# Tuning a minibinder against TsaE

The target is the tRNA threonylcarbamoyladenosine biosynthesis protein TsaE from unclassified Candidatus Dependentiae.

Target sequence: MKIFFELKDLDKIIKEYILPFMNKKKIFLFKGALGVGKTTLIKQIMKNCGIKELITSPTFNYVNNYKSEKNVDFYHFDLYRLDSQDSFLNLGFDEYLYKKNSYSFIEWPDVIHNITNNIELRDEICFLELSFIDNNFEKRMLVIS

Starting binder: MPPSEMTPEELEEEFEAVAKESLSPEEFEKHMSNFEAIVRGLPGNRAELQLKLADDVASAREYREEQRAERQQ

The two are predicted to dock like this:
Amino acid sequence: MKIFFELKDLDKIIKEYILPFMNKKKIFLFKGALGVGKTTLIKQIMKNCGIKELITSPTFNYVNNYKSEKNVDFYHFDLYRLDSQDSFLNLGFDEYLYKKNSYSFIEWPDVIHNITNNIELRDEICFLELSFIDNNFEKRMLVIS
Amino acid sequence: MPPSEMTPEELEEEFEAVAKESLSPEEFEKHMSNFEAIVRGLPGNRAELQLKLADDVASAREYREEQRAERQQ
Repeated sequence: MKIFFELKDLDKIIKEYILPFMNKKKIFLFKGALGVGKTTLIKQIMKNCGIKELITSPTFNYVNNYKSEKNVDFYHFDLYRLDSQDSFLNLGFDEYLYKKNSYSFIEWPDVIHNITNNIELRDEICFLELSFIDNNFEKRMLVIS
Repeated sequence: MPPSEMTPEELEEEFEAVAKESLSPEEFEKHMSNFEAIVRGLPGNRAELQLKLADDVASAREYREEQRAERQQ
């Protein structure tokens, strides 16, 4: 599914095309170029899900944890600096992906593709790819699969 | 000034000021520690990390405005 939008309409895109999948999908994998807006999109998704606290980047701690008022756990991963899948496992981060009543939003997920392709998880995974359109930095394309 | 046009030093000063106004002392220490860790990592991954710093300042500014709006009610 391809969606063309401007960054000012991000909240509308989230409500129309992303939130409806959250009943079935628990792990959201984000691909896209540096500066395309993956982090901004993830932060806005979590705000739409009722996260009331300040949401900031998890870059050096790899994951930030939030809890909604409905006691649902939200995990925001940034794996850009992670050197291997073994590092992900040694840090115990795979346990987050299996936790009931939780959502995981993962930037730079390629390093853990063998984990996310596991038959126990793949039906819960939504892929999101965000890209620029031409030289217009206000316009984006979102591919959901 | 848009956060994307700020130096890392300007971004850190702005984040600290905005977050201190809007957060409890415990929340402030948590977020400030994470922000400082990103600043310390800039020599290795400057472009990516600077975008993260700018985005966090933008998020903090938006959060401050939300808190101010709630106090006006």

Every structure and binding outcome here comes from a prediction, not a measurement.

## Helix 3 opposite target K43

Trial 1 is D55G, and the predicted complex appears about as stable as the incumbent (the best design so far, here the starting one). Binder D55, on helix 3, hydrogen bonds to target T40 and forms a salt bridge with target K43, whereas glycine only grazes that lysine. The aspartate's bonds may do little more than repay the cost of stripping water from its charge. The mutation is not kept.

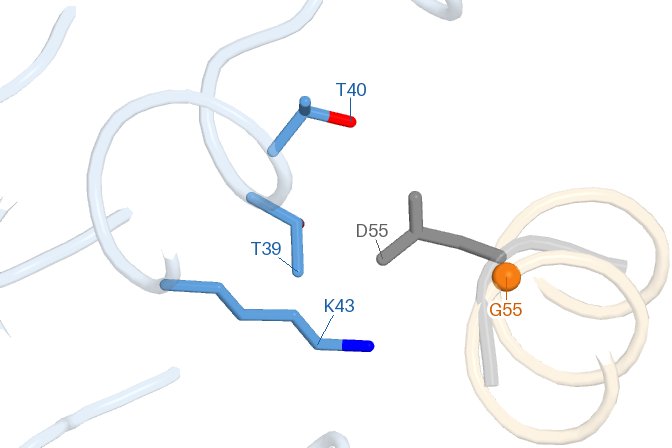
D55G beside target T39, T40 and K43, with the old side chain gray, the new residue orange and the target's residues blue. Dashes in these pictures mark polar contacts in a single prediction; a bond that most other predictions lack is treated as absent in the text.

With S59M in trial 2, the binder is expected to attach about as firmly as the incumbent. Binder S59, a turn further along, hydrogen bonds to target K43, while methionine rests against it. Elsewhere, binder H31 loses its packing with target T56, as does binder I38 with target T59. The exchange seems to even out, so serine stays.

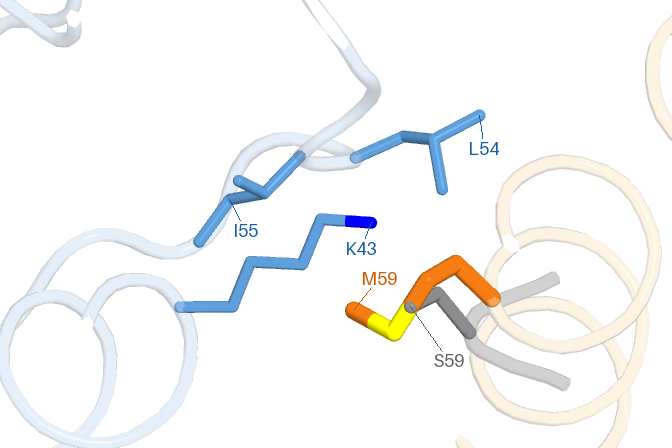
S59M with target K43, L54 and I55.

## Along the length of helix 3

Trial 3 pairs E48N with Y63Q, which is likely detrimental to binding relative to the incumbent. Near the start of helix 3, binder E48 lies against target L34 and Y80, close to the like charge of target D78. Far down the helix, binder Y63 leans on target E53 and L54. The variant cannot be placed reliably. Losing the aromatic ring may outweigh any relief of repulsion, but neither mutation is tested alone, and both are dropped.

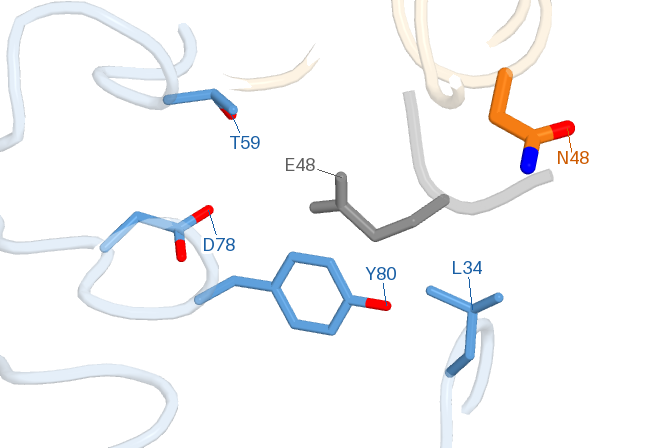
E48N laid onto the earlier design's pose, with target L34, T59, D78 and Y80.

In trial 4, E62Y leaves the binder's modelled hold looser than the incumbent's. Binder E62 forms a salt bridge with target K47, which a neutral tyrosine cannot reproduce. That is a plausible cause, although the variant's pose is too uncertain to confirm it. Glutamate stays.

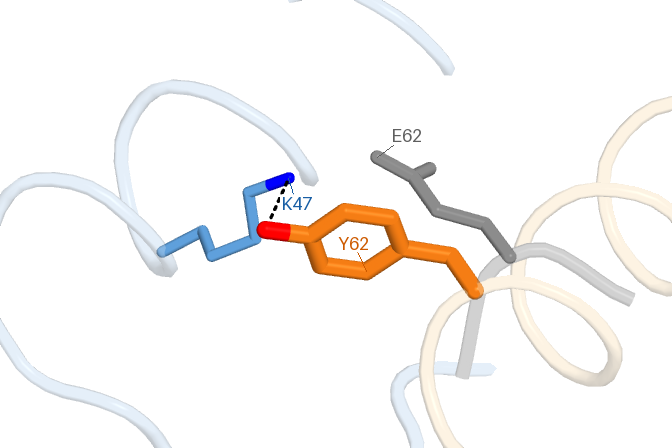
E62Y with target K47.

Trial 5 brings E48P and K52R, and per the model, binding moves downward from the incumbent. Binder K52 forms salt bridges with target D78 and E107, hydrogen bonds to target T39 and lies against target S57. Arginine keeps the charge but changes its shape, while proline at binder position 48 could distort the helix and give up contact with target L34 and Y80. No dependable pose emerges, and the pair is discarded.

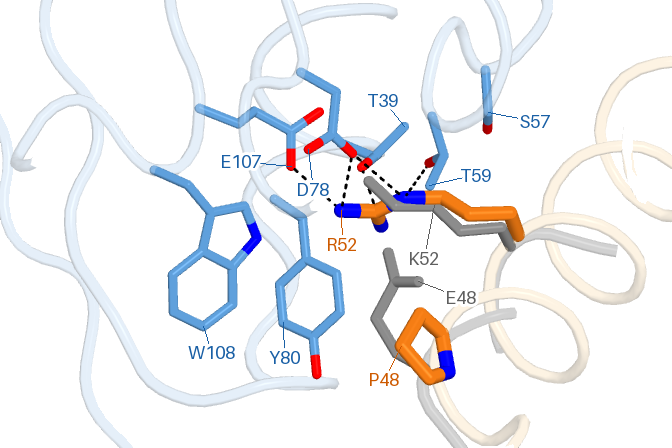
K52R and E48P with target residues including T39, D78, Y80 and E107.

Trial 6 combines E48W with K52R, and the predicted affinity roughly equals the incumbent's. Only binder position 48 differs from the previous variant, so tryptophan does better there than proline, at least alongside arginine. It may suit the helix better or cover target L34 and Y80, but its placement is unresolved. The incumbent stands.

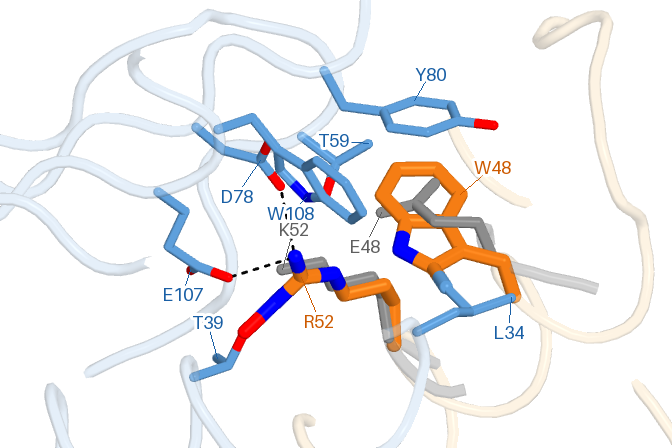
K52R and E48W with target residues including L34, D78, Y80 and E107.

Carrying E66W in trial 7, the computed complex appears less stable than the incumbent. Binder E66, like E62, forms a salt bridge with target K47. The variant has no trustworthy pose, but aromatic replacements have now fallen short at both positions, suggesting that this lysine prefers acidic partners. E66 is retained.

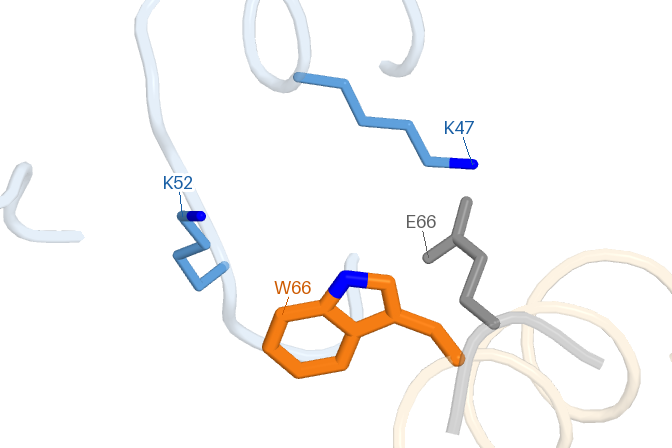
E66W with target K47 and K52.

With A47W and S59Y in trial 8, the binder is predicted to attach with much the same firmness as the incumbent. Binder A47 only brushes target L34, and tryptophan makes fuller contact. Binder Y59 hydrogen bonds to the backbone of target K43 and lies against target K43 and I55. Meanwhile binder E48 no longer sits near target D78, and binder I38 and K52 lose packing with target T59 and S57, respectively. Gains and losses may cancel, and neither mutation is kept.

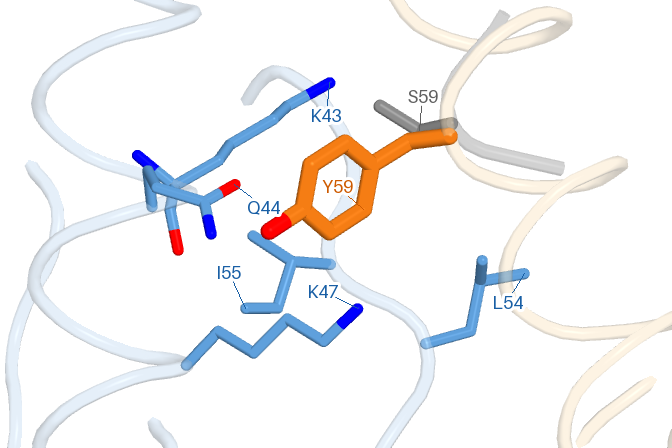
S59Y with target K43, Q44, K47, L54 and I55.

Trial 9 is D55F, which is likely highly beneficial for binding relative to the incumbent. In place of the aspartate's polar bonds, the binder's new ring settles against target T39, T40, K43, T56 and S57. These residues are polar, but threonine methyl groups and the lysine's hydrocarbon stem offer nonpolar surface. Since glycine here changed little, the benefit probably comes from filling the site more than from removing the charge.

Nearby, binder S59 gains a hydrogen bond to the backbone of target I55, and binder E62 picks up a salt bridge with target K43. Binder H31 and K52 lose their hydrogen bonds to target T56 and T39, respectively, and binder E48 is no longer close to target D78. The D55F design becomes the incumbent.

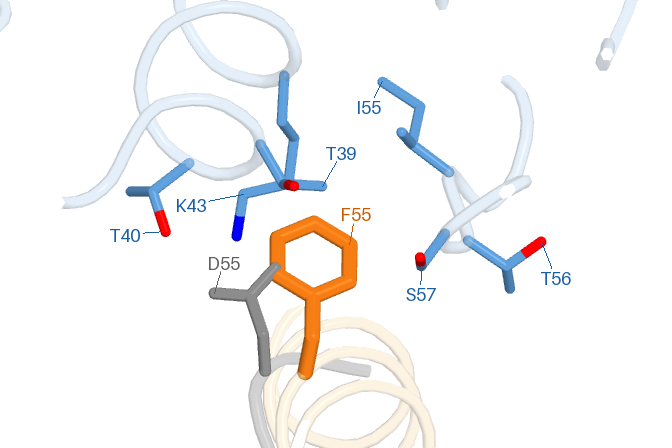
D55F with target T39, T40, K43, I55, T56 and S57.

In trial 10, E48I and E62K leave the predicted hold far looser than the incumbent's. Isoleucine cannot make the hydrogen bond that binder E48 now forms with target Y80. Lysine at binder position 62 puts a positive charge where glutamate bridged target K43 and K47. Repulsion is the natural suspect, but with paired mutations and no reliable pose, that remains an inference. Both are dropped.

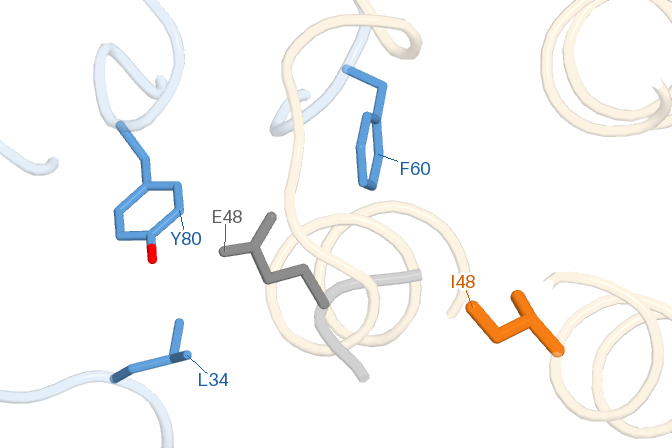
E48I laid onto the earlier design's pose, with target L34, F60 and Y80.

## Around target F60, Y80 and R81

Trial 11 brings I38A and L51R, and per the model, binding moves upward from the incumbent. On helix 2, binder A38 still contacts target F60, as isoleucine did. On helix 3, binder R51 keeps leucine's contact with target L34. What is new is binder L42 resting against target R81, perhaps because the smaller alanine lets helix 2 settle differently. The credit cannot be divided, and both mutations join the incumbent.

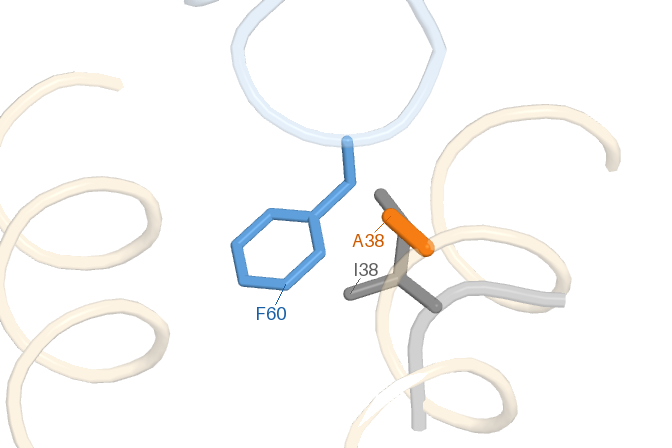
I38A with target F60.

Trial 12 combines P43A with E48M, and the predicted affinity exceeds the incumbent's. Binder position 43 lies in a loop and has no lasting target contact either way. Binder E48, by now, touches target F60 and Y80 and forms a salt bridge with target R81. Methionine instead lies along target T59, Y80 and R81, where a flexible, uncharged chain may fit better.

The gain comes even though binder L49 and K52 lose contact with target F60, and binder A60 with target L54. An indirect effect of the loop mutation cannot be excluded. Both are carried forward.

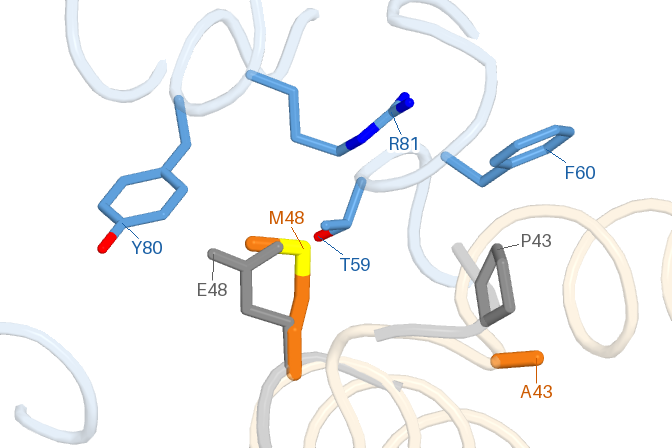
E48M and P43A with target T59, F60, Y80 and R81.

## Toward and away from the target's L54–F60 loop

Carrying K20R and A58E in trial 13, the modelled complex appears about as stable as the incumbent. Binder positions 20, on helix 1, and 58, on helix 3, make no consistent contact with the target before or after, which probably explains the indifference. Neither mutation is adopted.

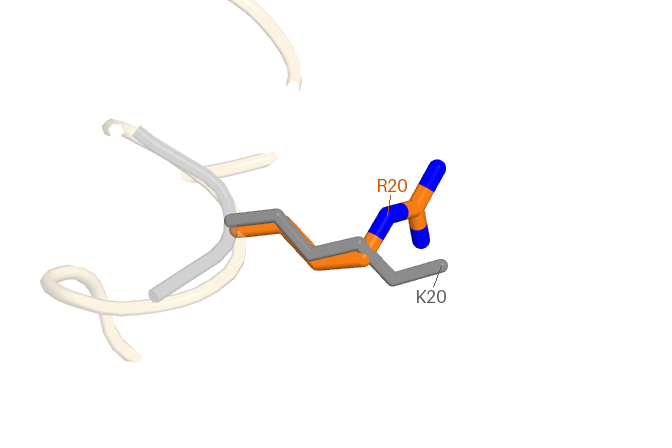
K20R, with no target residue close enough to draw.

With F15D and A38E in trial 14, the binder is expected to attach far less firmly than the incumbent. Binder F15, on helix 1, rests against target L54, and aspartate loses that contact. Binder E38 still reaches target F60 but brings a charge to a nonpolar ring. The pose shifts, separating binder H31 from target L54 and binder L42 from target R81. Acids seem poorly suited to one or both of these hydrophobic spots, and the incumbent stands.

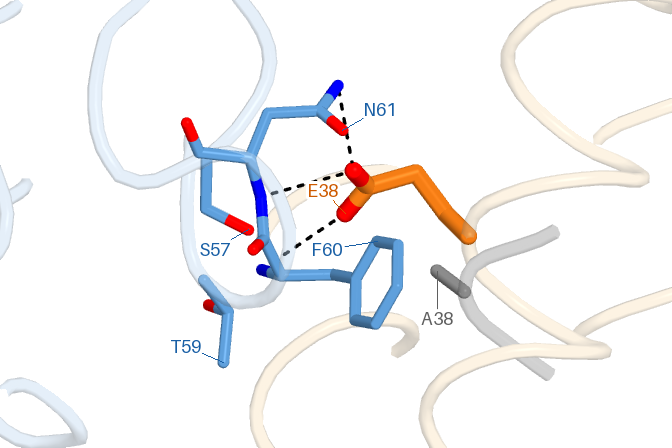
A38E with target S57, T59, F60 and N61.

Trial 15 pairs S59D with E66K, which is likely very detrimental to binding relative to the incumbent. Binder S59 hydrogen bonds to the backbone of target I55, and a charged aspartate cannot donate a hydrogen bond as serine can. Lysine at binder position 66 replaces the partner of target K47 with a like charge. Either could be responsible, and the variant's placement is uncertain. Both are discarded.

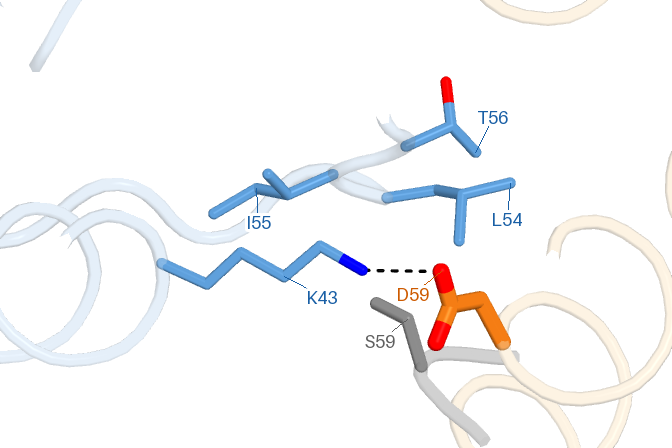
S59D with target K43, L54, I55 and T56.

In trial 16, A38I and F55D leave the computed hold far looser than the incumbent's. Both restore starting residues. Binder I38 now meets target S57 instead of F60, and binder D55 offers only a backbone hydrogen bond with target K43, where the ring covered target T39, K43, T56 and S57.

Binder K52 and D56 regain salt bridges with target D78 and K43, respectively, and binder A37 touches target F60. However, binder F15 leaves target L54, and binder L42 leaves target F60 and R81. The recovered charge pairs apparently cannot replace the lost packing, so the incumbent stays.

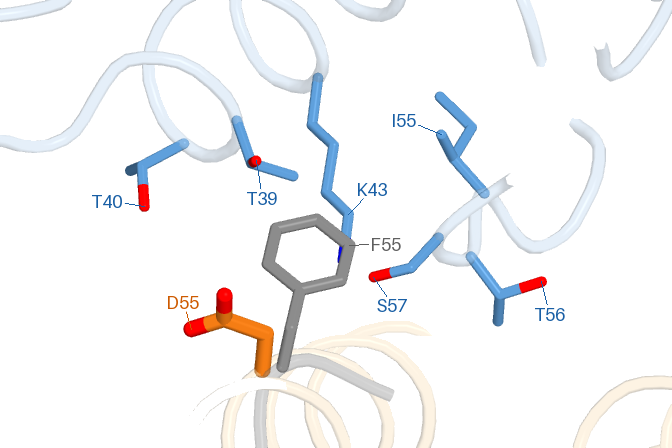
F55D with target T39, T40, K43, I55, T56 and S57.

Trial 17 brings A38M and D56I, and per the model, binding moves sharply downward from the incumbent. Binder D56 sits against target T56 and hydrogen bonds to the backbone of target S57, which an isoleucine side chain cannot do. Methionine may also crowd target F60, where binder A38 fits. Without a credible pose, neither explanation can be checked. The pair is dropped.

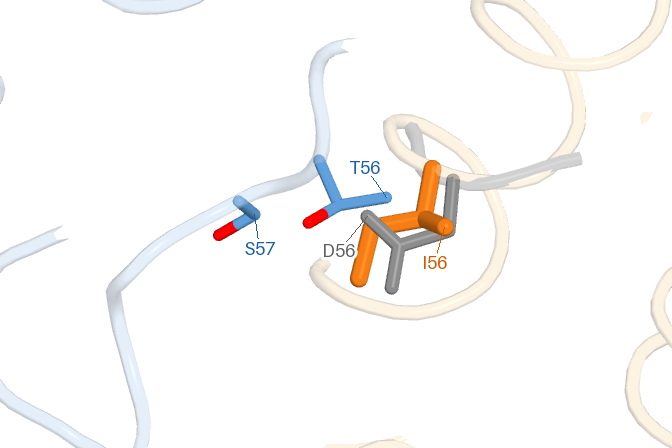
D56I laid onto the earlier design's pose, with target T56 and S57.

Trial 18 is A58E alone, and the predicted affinity about equals the incumbent's. As in trial 13, neither alanine nor glutamate at this binder position steadily engages the target. Alanine stays.

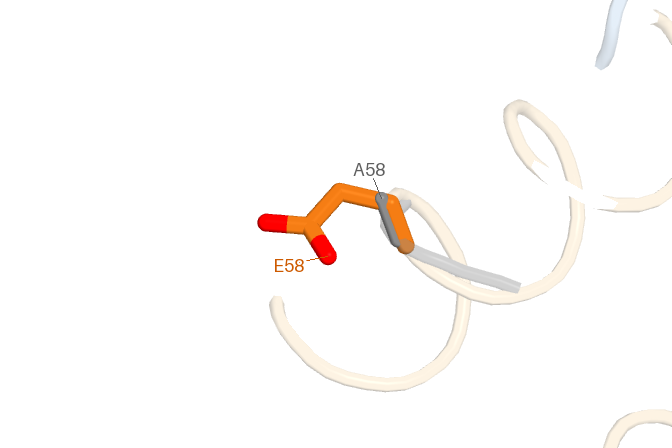
A58E, with no target residue near enough to show.

Carrying G41V and F55D in trial 19, the predicted complex appears far less stable than the incumbent. Binder position 41, on helix 2, only skims target F60 with either residue, while binder D55 keeps just a glancing contact with target K43 and S57. Binder A38, L42 and M48 also lose their contacts with target F60, R81 and T59, respectively. Trial 9 points to the missing ring as the main cause, though valine may contribute. Neither mutation is kept.

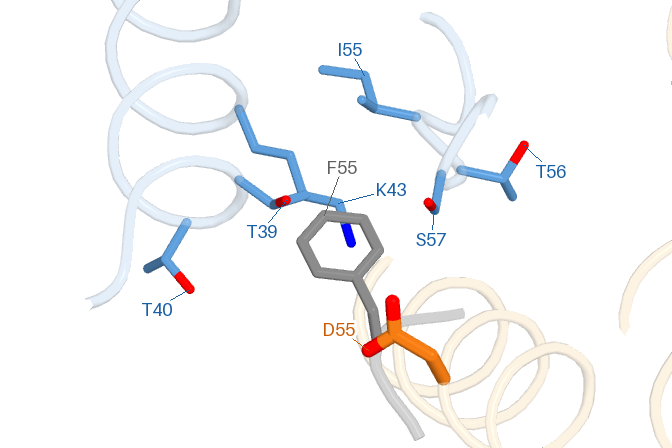
F55D beside target T39, T40, K43, I55, T56 and S57.

## The whole interface

The best design is the one from trial 12. It carries I38A, P43A, E48M, L51R and D55F, has a confidently modelled interface, and is predicted to bind far better than the start.

Final binder: MPPSEMTPEELEEEFEAVAKESLSPEEFEKHMSNFEAAVRGLAGNRAMLQRKLAFDVASAREYREEQRAERQQ

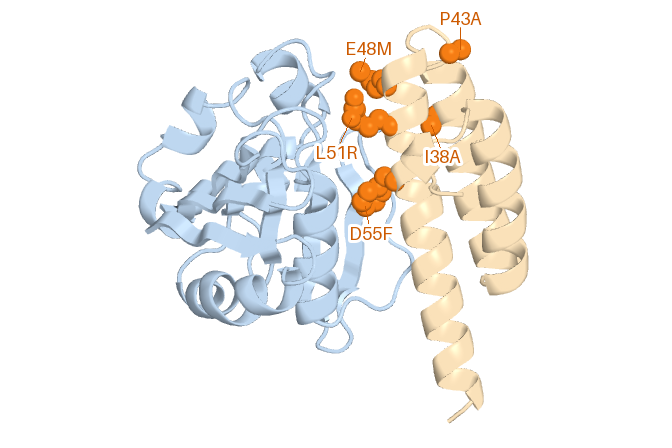
The final complex, with the target pale blue, the binder pale orange and side chains that differ from the start as orange spheres.

Above all, the predictions favor phenylalanine at binder position 55, covering target T39, K43, T56 and S57. Around it, they favor keeping polar side chains that can bond to the target's backbone: binder K52 and D56 to target S57, and binder S59 to target I55. Binder positions 62 and 66 do best as acids facing target K47, with E62 also reaching target K43.

On the flanks, the favored design surrounds target L54 with binder F15, L23, H31 and Y63, and meets target F60 with the binder's small A38 and nonpolar L42. Binder M48 lies against target T59, Y80 and R81, and binder R51 against target L34. The choices at binder positions 38, 48 and 51 rest on paired mutations, so they are less certain individually.

The predictions argue against aspartate at binder position 55 and aromatics at 62 or 66. From paired mutations, they also caution against lysine at 62 or 66, acids at 15, 38 or 59, proline at 48 and isoleucine at 56.